# Minibinder design against a Pseudomonadota tetratricopeptide repeat protein

A loop tryptophan, followed by a proline and an isoleucine, is the landmark of the site on this target, a tetratricopeptide repeat protein from Pseudomonadota. Structures and binding effects alike are predictions from modelled interfaces, not measurements.

Target sequence: MFRTSLATLVLFASLNAASFAATPTLDDAIADLGHRWAKVSYQTPKDGKEAAFDTLIAHAQQVAQAYPGRAEPMIWEAIVLASAAKADGGLGALSKVKQARTLLLAAEKINPTALNGSVYNSLGSLYAKVPGWPIGFGDKQKAKAYLEKALAINPDGIDPNYFYADLLADQGDYVHAADHLKRALAAPARPGREDADAGRRQEVQQLLDSLRQKHGDQLAGR

Starting binder: MSKKEFRLSEEEIKEAVLEELEENGYVVDDPEKVDEIVKALAKAGDDEEIREALRKWAERYRRR

Structure prediction before any mutation:
Amino acid sequence: MFRTSLATLVLFASLNAASFAATPTLDDAIADLGHRWAKVSYQTPKDGKEAAFDTLIAHAQQVAQAYPGRAEPMIWEAIVLASAAKADGGLGALSKVKQARTLLLAAEKINPTALNGSVYNSLGSLYAKVPGWPIGFGDKQKAKAYLEKALAINPDGIDPNYFYADLLADQGDYVHAADHLKRALAAPARPGREDADAGRRQEVQQLLDSLRQKHGDQLAGR
Amino acid sequence: MSKKEFRLSEEEIKEAVLEELEENGYVVDDPEKVDEIVKALAKAGDDEEIREALRKWAERYRRR
Repeated sequence: MFRTSLATLVLFASLNAASFAATPTLDDAIADLGHRWAKVSYQTPKDGKEAAFDTLIAHAQQVAQAYPGRAEPMIWEAIVLASAAKADGGLGALSKVKQARTLLLAAEKINPTALNGSVYNSLGSLYAKVPGWPIGFGDKQKAKAYLEKALAINPDGIDPNYFYADLLADQGDYVHAADHLKRALAAPARPGREDADAGRRQEVQQLLDSLRQKHGDQLAGR
Repeated sequence: MSKKEFRLSEEEIKEAVLEELEENGYVVDDPEKVDEIVKALAKAGDDEEIREALRKWAERYRRR
């Protein structure tokens, strides 16, 4: 015996009203996440980053719920989780990167070229940086394969060139790492992402400077 | 090269390893071997040779 009561109608009306009030366009929601991410990543002091990323994770999850079945919010939720893990460390970081991988693999099935192949930047970086078995799921061979896919989609982009160079440097291939860092510095500006570009360019320059200082004898004049 | 570690303590490494072994159906009946693995991982950090040896050891006991 069903009670199709006034409470059922109120529940549906409440959900619909909340949906209408919280629905910018997908593009606007993604741009907002990108700006918030850049603010926390590059403009927030170290001792405030953990709390700021926790708040941003909750926001990214709300965006993903507002746009179900879309790869873009899932990719951004994963980016935020991975960034938070980098800031946090510890077992919470392992939990966050496992959740990020799950989201990225699901996003890949939905649309592997969403956000110009960003899913592969993120998968590649995770496999490169997460500890290997049995601590975590890290795997340098998978990292390389994913970053090669990212470069195939976006060969001149700042992010795929930076992450691939970081992997190459970790593996001692300093010559090719420097080559990719120079490609990253020459990357086209991303309209609407000037804050992220500025921060990433600083990271690119810092890694290149570090390679020249510590391994200059192996760079063949690069 | 930037430090990219998860900053795991020995106790956190042990918890992660035990969770992975149990989740994949490994028989955890040698606690001294687990402690030995945890200490090697904590000491080695990102030493790929140690991780490769552990992968080979674990594959002998993996259930499918």

The tryptophan is target Trp133. Helices 2, 3 and 4 of the starting binder meet its loop, while binder Phe6, in helix 1, lies in a nonpolar patch around target Leu94 and Val130. The binder has 64 residues, so all higher numbers belong to the target. Each design is made from and compared with the reference, the best design so far, which is initially the starting binder.

Design 1. E12L is expected to hurt binding severely. Binder Glu12, in helix 2, rests against target Leu91, and with leucine there the binder cannot be placed reliably. A nonpolar neighbour would seem to suit leucine, so the glutamate may matter in a way this contact does not reveal.

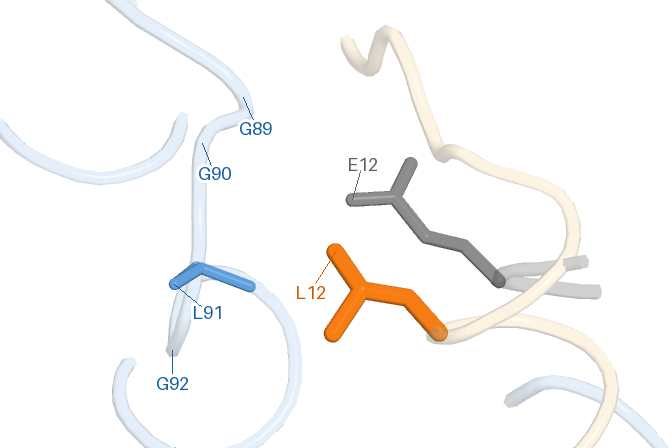
E12L with target Gly89, Gly90, Leu91 and Gly92, showing the old side chain in gray, the new one in orange and the target residues in blue. Each close-up shows one of several predicted models, with close polar atoms joined by dashes; some don't hold up in repeat predictions, and the text doesn't count them.

Design 2. R51Q and L54I together are expected to help, and this design becomes the reference. In helix 4, binder Arg51 only grazes target Gly132 and Trp133, and Leu54 grazes Trp133 and Pro134. Neither replacement holds a consistent contact in this model, so the gain is unexplained and cannot be assigned to either mutation.

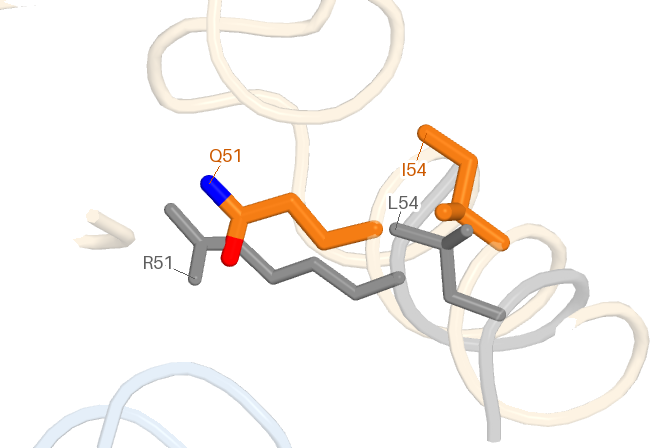
R51Q and L54I, with the old binder overlaid on the new pose and no target residue near enough to draw.

Design 3. R55F is expected to hurt. Binder Arg55, in helix 4, lies against target Trp133 and hydrogen-bonds to its backbone. Phenylalanine spreads over Gly132, Trp133 and Pro134 but cannot make that bond. Broader contact from a ring is apparently a poor trade for a flexible, polar side chain.

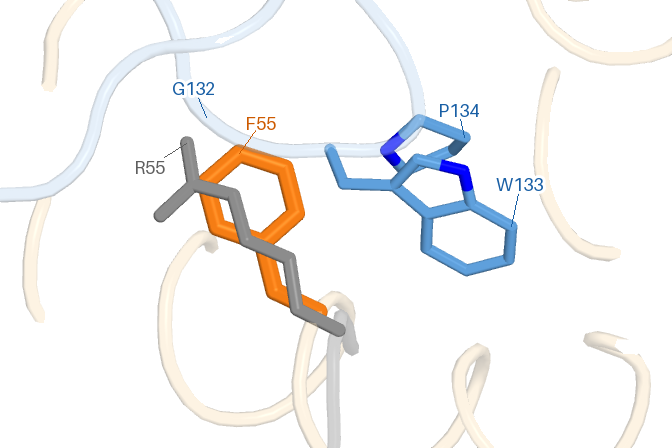
R55F beside target Gly132, Trp133 and Pro134.

Design 4. Combining E12W with L21I is expected to hurt greatly. In the reference, binder Glu12 meets target Leu91, and Leu21, further along helix 2, brushes Trp133. The variant has no dependable bound position. The resemblance to design 1 points to the loss of Glu12, although L21I may contribute.

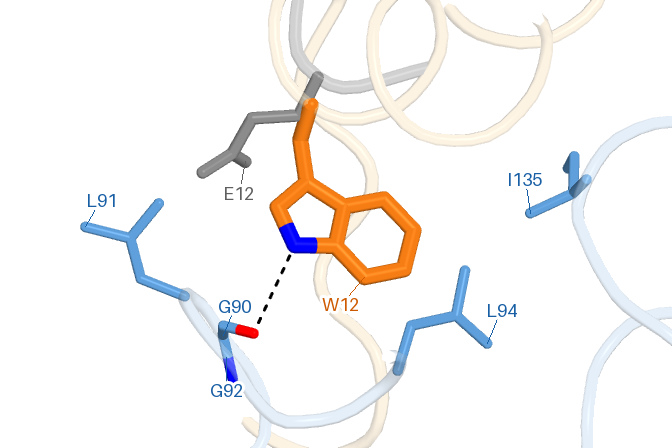
E12W among target Gly90, Leu91, Leu94 and Ile135.

Design 5. E20I is expected to hurt by a wide margin. Binder Glu20, in helix 2, forms a salt bridge with target Lys98 and lies along Trp133, Pro134 and Gly136. With isoleucine, the binder's placement becomes uncertain. Glutamate probably fits because its carbon chain can meet the loop while its charge pairs with the lysine.

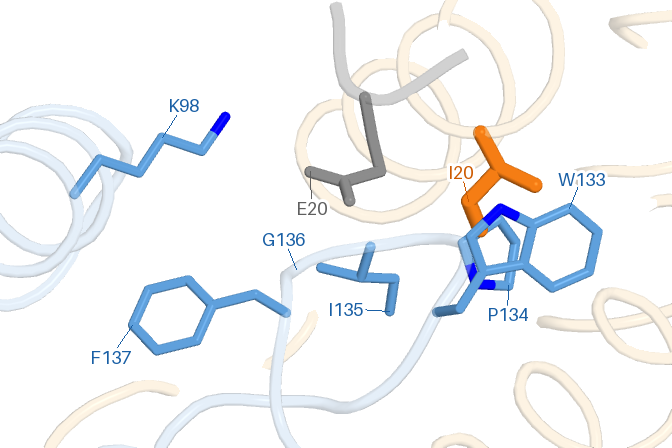
E20I overlaid on the earlier design's pose, with target Lys98 and the loop from Trp133 to Phe137.

Design 6. The pair R7E and I13G is expected to hurt badly. Binder Arg7, in the loop after helix 1, hydrogen-bonds to the backbone of target Asp88. Glu7 instead makes a backbone-to-backbone bond with Gly90, and binder Phe6 loses its own. In helix 2, glycine removes Ile13's contact with target Ile135 and may also weaken the helix. Either mutation could be responsible.

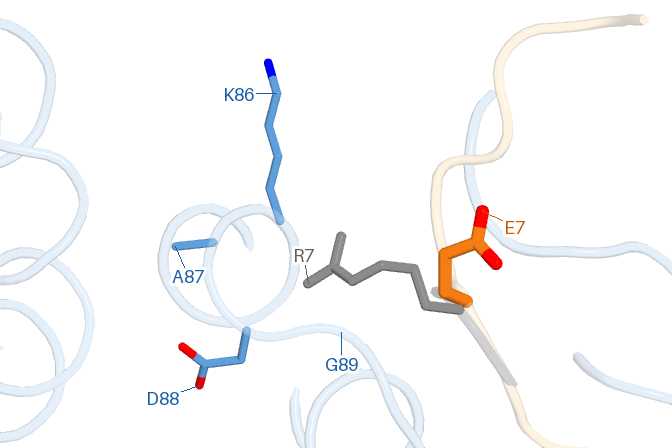
R7E near target Lys86, Ala87, Asp88 and Gly89.

Design 7. F6K is expected to hurt severely. Besides its backbone bond to target Gly90, binder Phe6 sets its ring among Ala93, Leu94, Val97, Val130 and Pro131. The lysine variant yields no trustworthy arrangement of the complex, plausibly because burying a charge among these nonpolar side chains is costly.

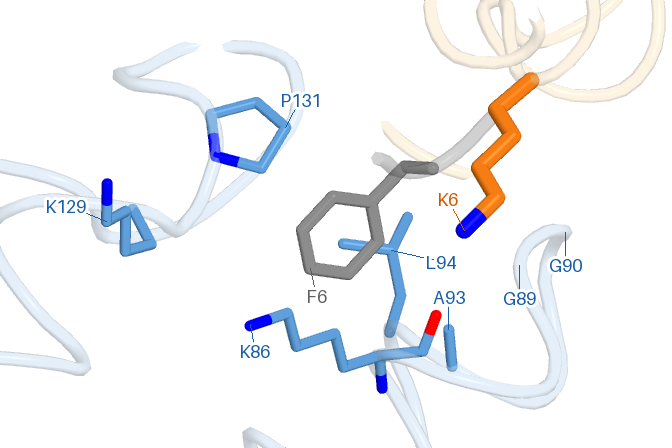
F6K overlaid on the earlier design's pose, with target residues including Gly90, Ala93, Leu94 and Pro131.

Design 8. E12F is expected to hurt a great deal. Binder Glu12 sits against target Leu91, and replacing it again leaves the binding mode unresolved. Leucine, tryptophan and phenylalanine now share this result, which suggests that the position needs a polar or charged group.

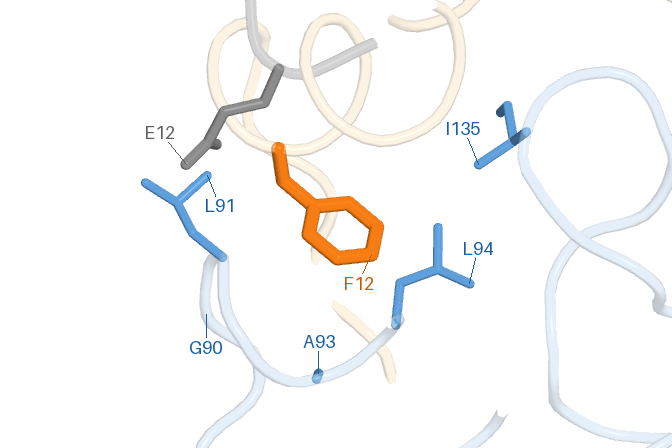
E12F with target Gly90, Leu91, Ala93, Leu94 and Ile135.

Design 9. M1D is expected to help, and it joins R51Q and L54I in the reference. Met1, at the binder's N-terminus, leans on target Pro131, whereas aspartate keeps no regular contact. The contacts do not explain the gain. One possibility is that an acidic residue suits the start of helix 1.

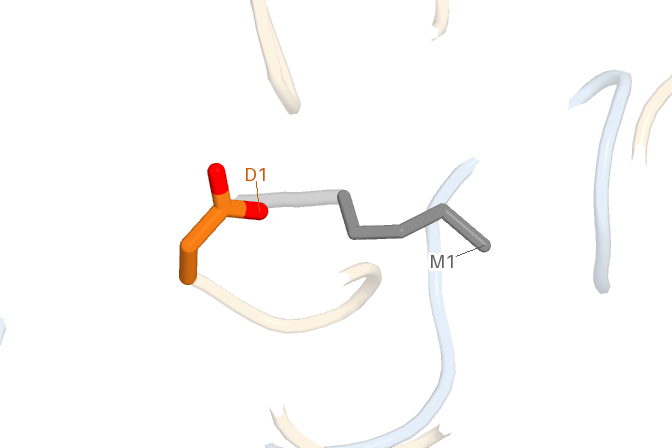
M1D, with the old binder superimposed on the new pose and no target residue within drawing range.

Design 10. E15D is expected to make little difference, so the reference keeps Glu15. This helix 2 residue rests on target Leu91, which the shorter aspartate hardly reaches. With the charge preserved, that contact seems to matter little.

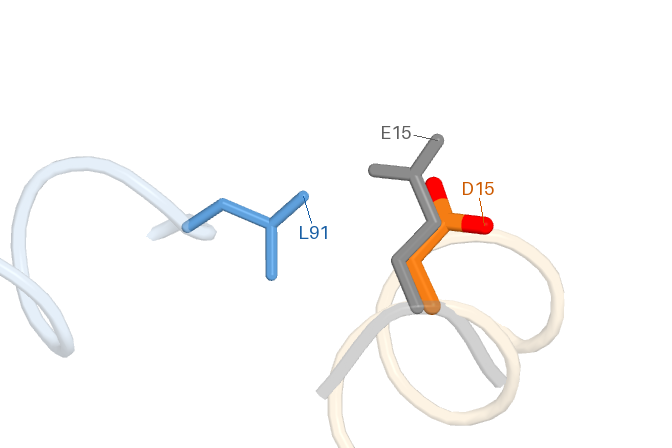
E15D next to target Leu91.

Design 11. With F6W, binding is expected to stay about the same, and Phe6 is retained. Tryptophan preserves the backbone bond to target Gly90 and all of phenylalanine's nonpolar partners. It also touches target Lys129 and hydrogen-bonds to its backbone. The patch appears to accept a larger aromatic ring without rewarding it.

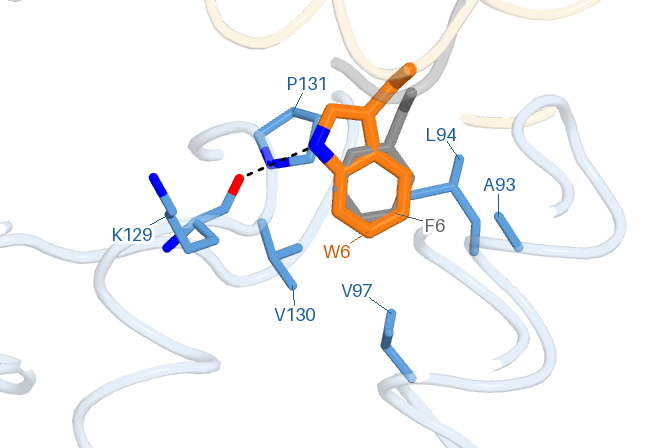
F6W among target Ala93, Leu94, Val97, Lys129, Val130 and Pro131.

Design 12. A58I is expected to hurt. Binder Ala58, in helix 4, scarcely reaches target Trp133. Isoleucine presses on Trp133 and Pro134, and binder Tyr26 also gains contact with Trp133. However, binder Leu8 leaves target Leu94, and two hydrogen bonds to the target backbone disappear: Asp46 to Gly132 and Gln51 to Trp133, both present in the current reference. The added bulk may shift the binder against the loop.

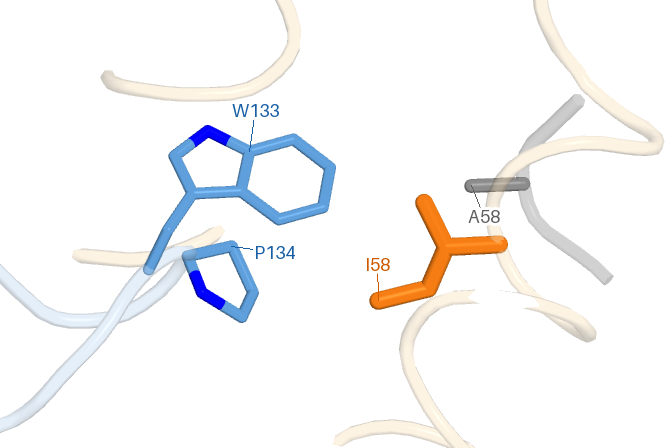
A58I beside target Trp133 and Pro134, with the old binder overlaid on the new pose.

Design 13. N24D is expected to help and is carried into the reference. Binder Asn24, in helix 2, only skims target Trp133, whereas aspartate hydrogen-bonds to it, presumably through the ring NH. Binder Glu19 gains a salt bridge with target Lys98, and Glu20 regains one while exchanging contact with Trp133 for Gly136. A stronger hydrogen-bond acceptor may settle this acidic stretch of helix against the target.

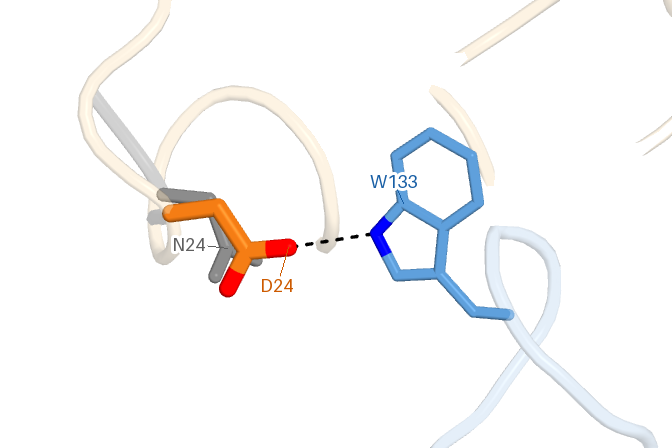
N24D beside target Trp133.

Design 14. Together, I13M and Q51W are expected to hurt greatly. Binder Met13 still meets target Ile135. Trp51 covers Trp133, Pro134 and Ile135 but gives up glutamine's bond to the Trp133 backbone. Binder Arg55 gains a bond to that backbone and Ala58 gains contact with Trp133, while Ile54 loses it and Asp46 loses its bond to Gly132. The large ring may crowd the loop, but the two mutations' effects cannot be separated.

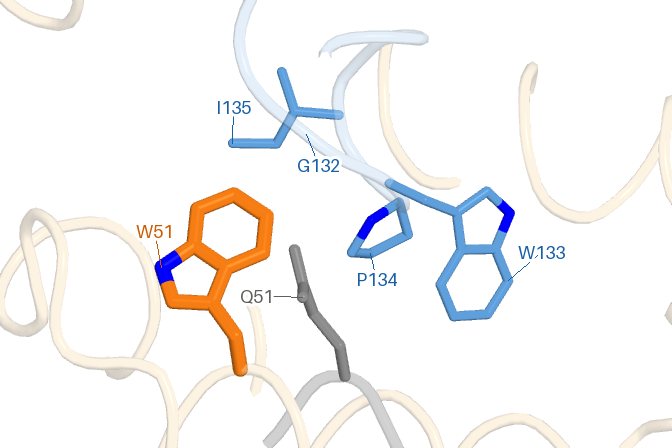
Q51W with target Gly132, Trp133, Pro134 and Ile135.

Design 15. R55F, now made on the updated reference, is expected to hurt severely. Arginine and phenylalanine both lie against target Trp133. Binder Lys3 picks up contact with Pro131, and Asp46 loses its bond to Gly132. Arg55 has no hydrogen bond to the target to lose here, so a general preference for a flexible, polar side chain fits both R55F designs better than that bond alone does.

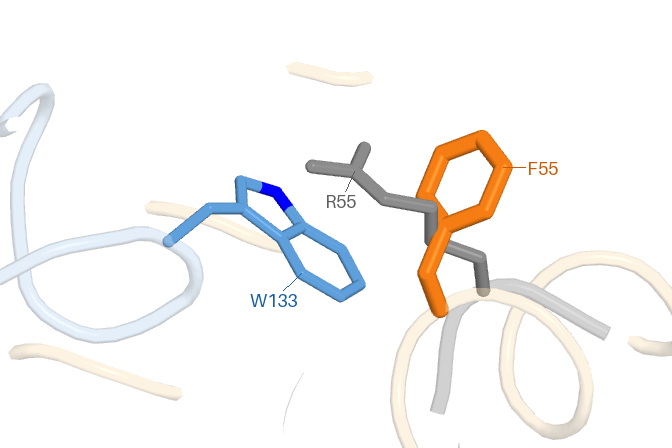
R55F next to target Trp133.

Design 16. I13L is expected to hurt. Both side chains touch target Ile135, but with leucine, binder Ala16 and Val17 lose contact with it and Glu23 loses its salt bridge to Lys98. Binder Leu8 gains contact with Leu91. Isoleucine's branching may set how the rest of helix 2 sits on the target.

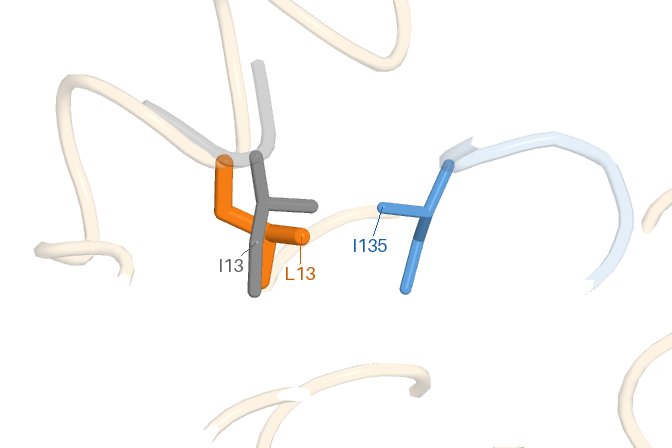
I13L beside target Ile135.

Design 17. The mutation L41R is expected to hurt. Binder Leu41, in helix 3, rests on target Pro134 and Ile135. Arginine keeps both contacts and hydrogen-bonds to the backbone of Gly132 and Trp133. Binder Glu5, Arg7 and Leu8 also gain contacts, but Asp46 loses its bond to Gly132, Glu19 its salt bridge with Lys98, and Glu20 its contact with Gly136. Those losses, and a charge beside nonpolar residues, may outweigh the new bonds.

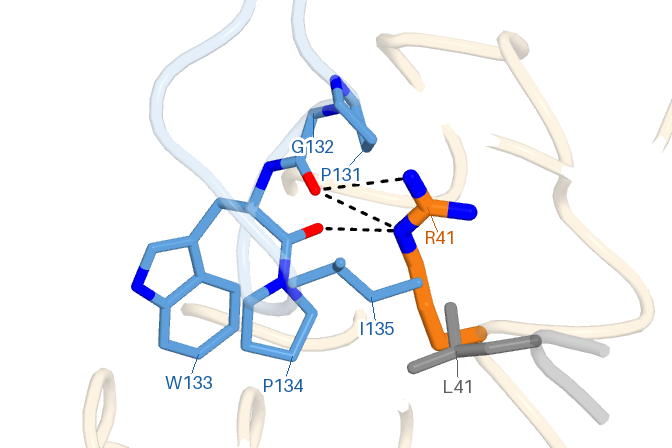
L41R along the target loop from Pro131 to Ile135.

Design 18. E15Y with D46K is expected to hurt badly. Binder Tyr15 lies on target Leu91 as glutamate does, and Arg7 gains a bond to the Lys86 backbone. Asp46, in the loop between binder helices 3 and 4, hydrogen-bonds to the backbone of target Gly132, whereas lysine finds no stable contact. That lost bond is a plausible cause, though neither mutation is tested alone and both remove a negative charge.

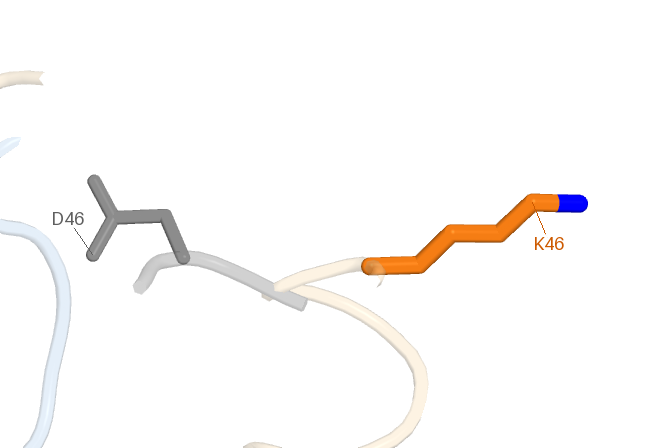
D46K, with the old binder overlaid on the new pose and no target residue close enough to show.

The best design overall is design 13, which carries M1D, N24D, R51Q and L54I. It is predicted to bind far better than the starting binder, and its interface is modelled with confidence.

Final binder: DSKKEFRLSEEEIKEAVLEELEEDGYVVDDPEKVDEIVKALAKAGDDEEIQEAIRKWAERYRRR

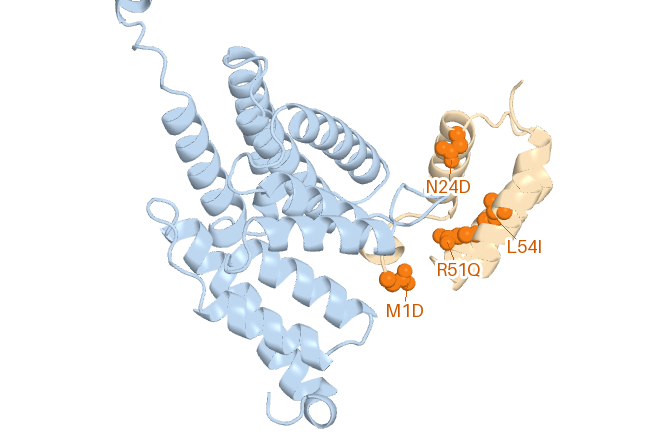
The whole final complex, with the target in pale blue, the binder in pale orange and the side chains that differ from the start as orange spheres.

For this target, the predictions favor two nonpolar anchors. One is an aromatic ring at binder position 6, either phenylalanine or tryptophan, in the patch formed by target Ala93, Leu94, Val97, Val130 and Pro131. The other is an aliphatic surface against target Pro134 and Ile135, supplied by binder Ile13, Ala16, Val17 and Leu41. Shape appears to matter there, since even leucine is a poorer fit at position 13.

Around these anchors, the predictions favor polar and mostly acidic side chains. Binder Glu19, Glu20 and Glu23 pair with target Lys98, and Asp24 accepts a hydrogen bond from Trp133. Binder Asp46 and Gln51 bond to the backbone of the same loop, although neither is changed in isolation. Glu12 and Asp1 are also preferred, for reasons their contacts leave open.

The predictions weigh against hydrophobic replacements at binder positions 12 and 20, positive charge at 6 and 41, an aromatic ring at 55 and extra bulk at 58. Near target Trp133, they favor preserving the existing hydrogen bonds to the loop over covering it with larger nonpolar side chains.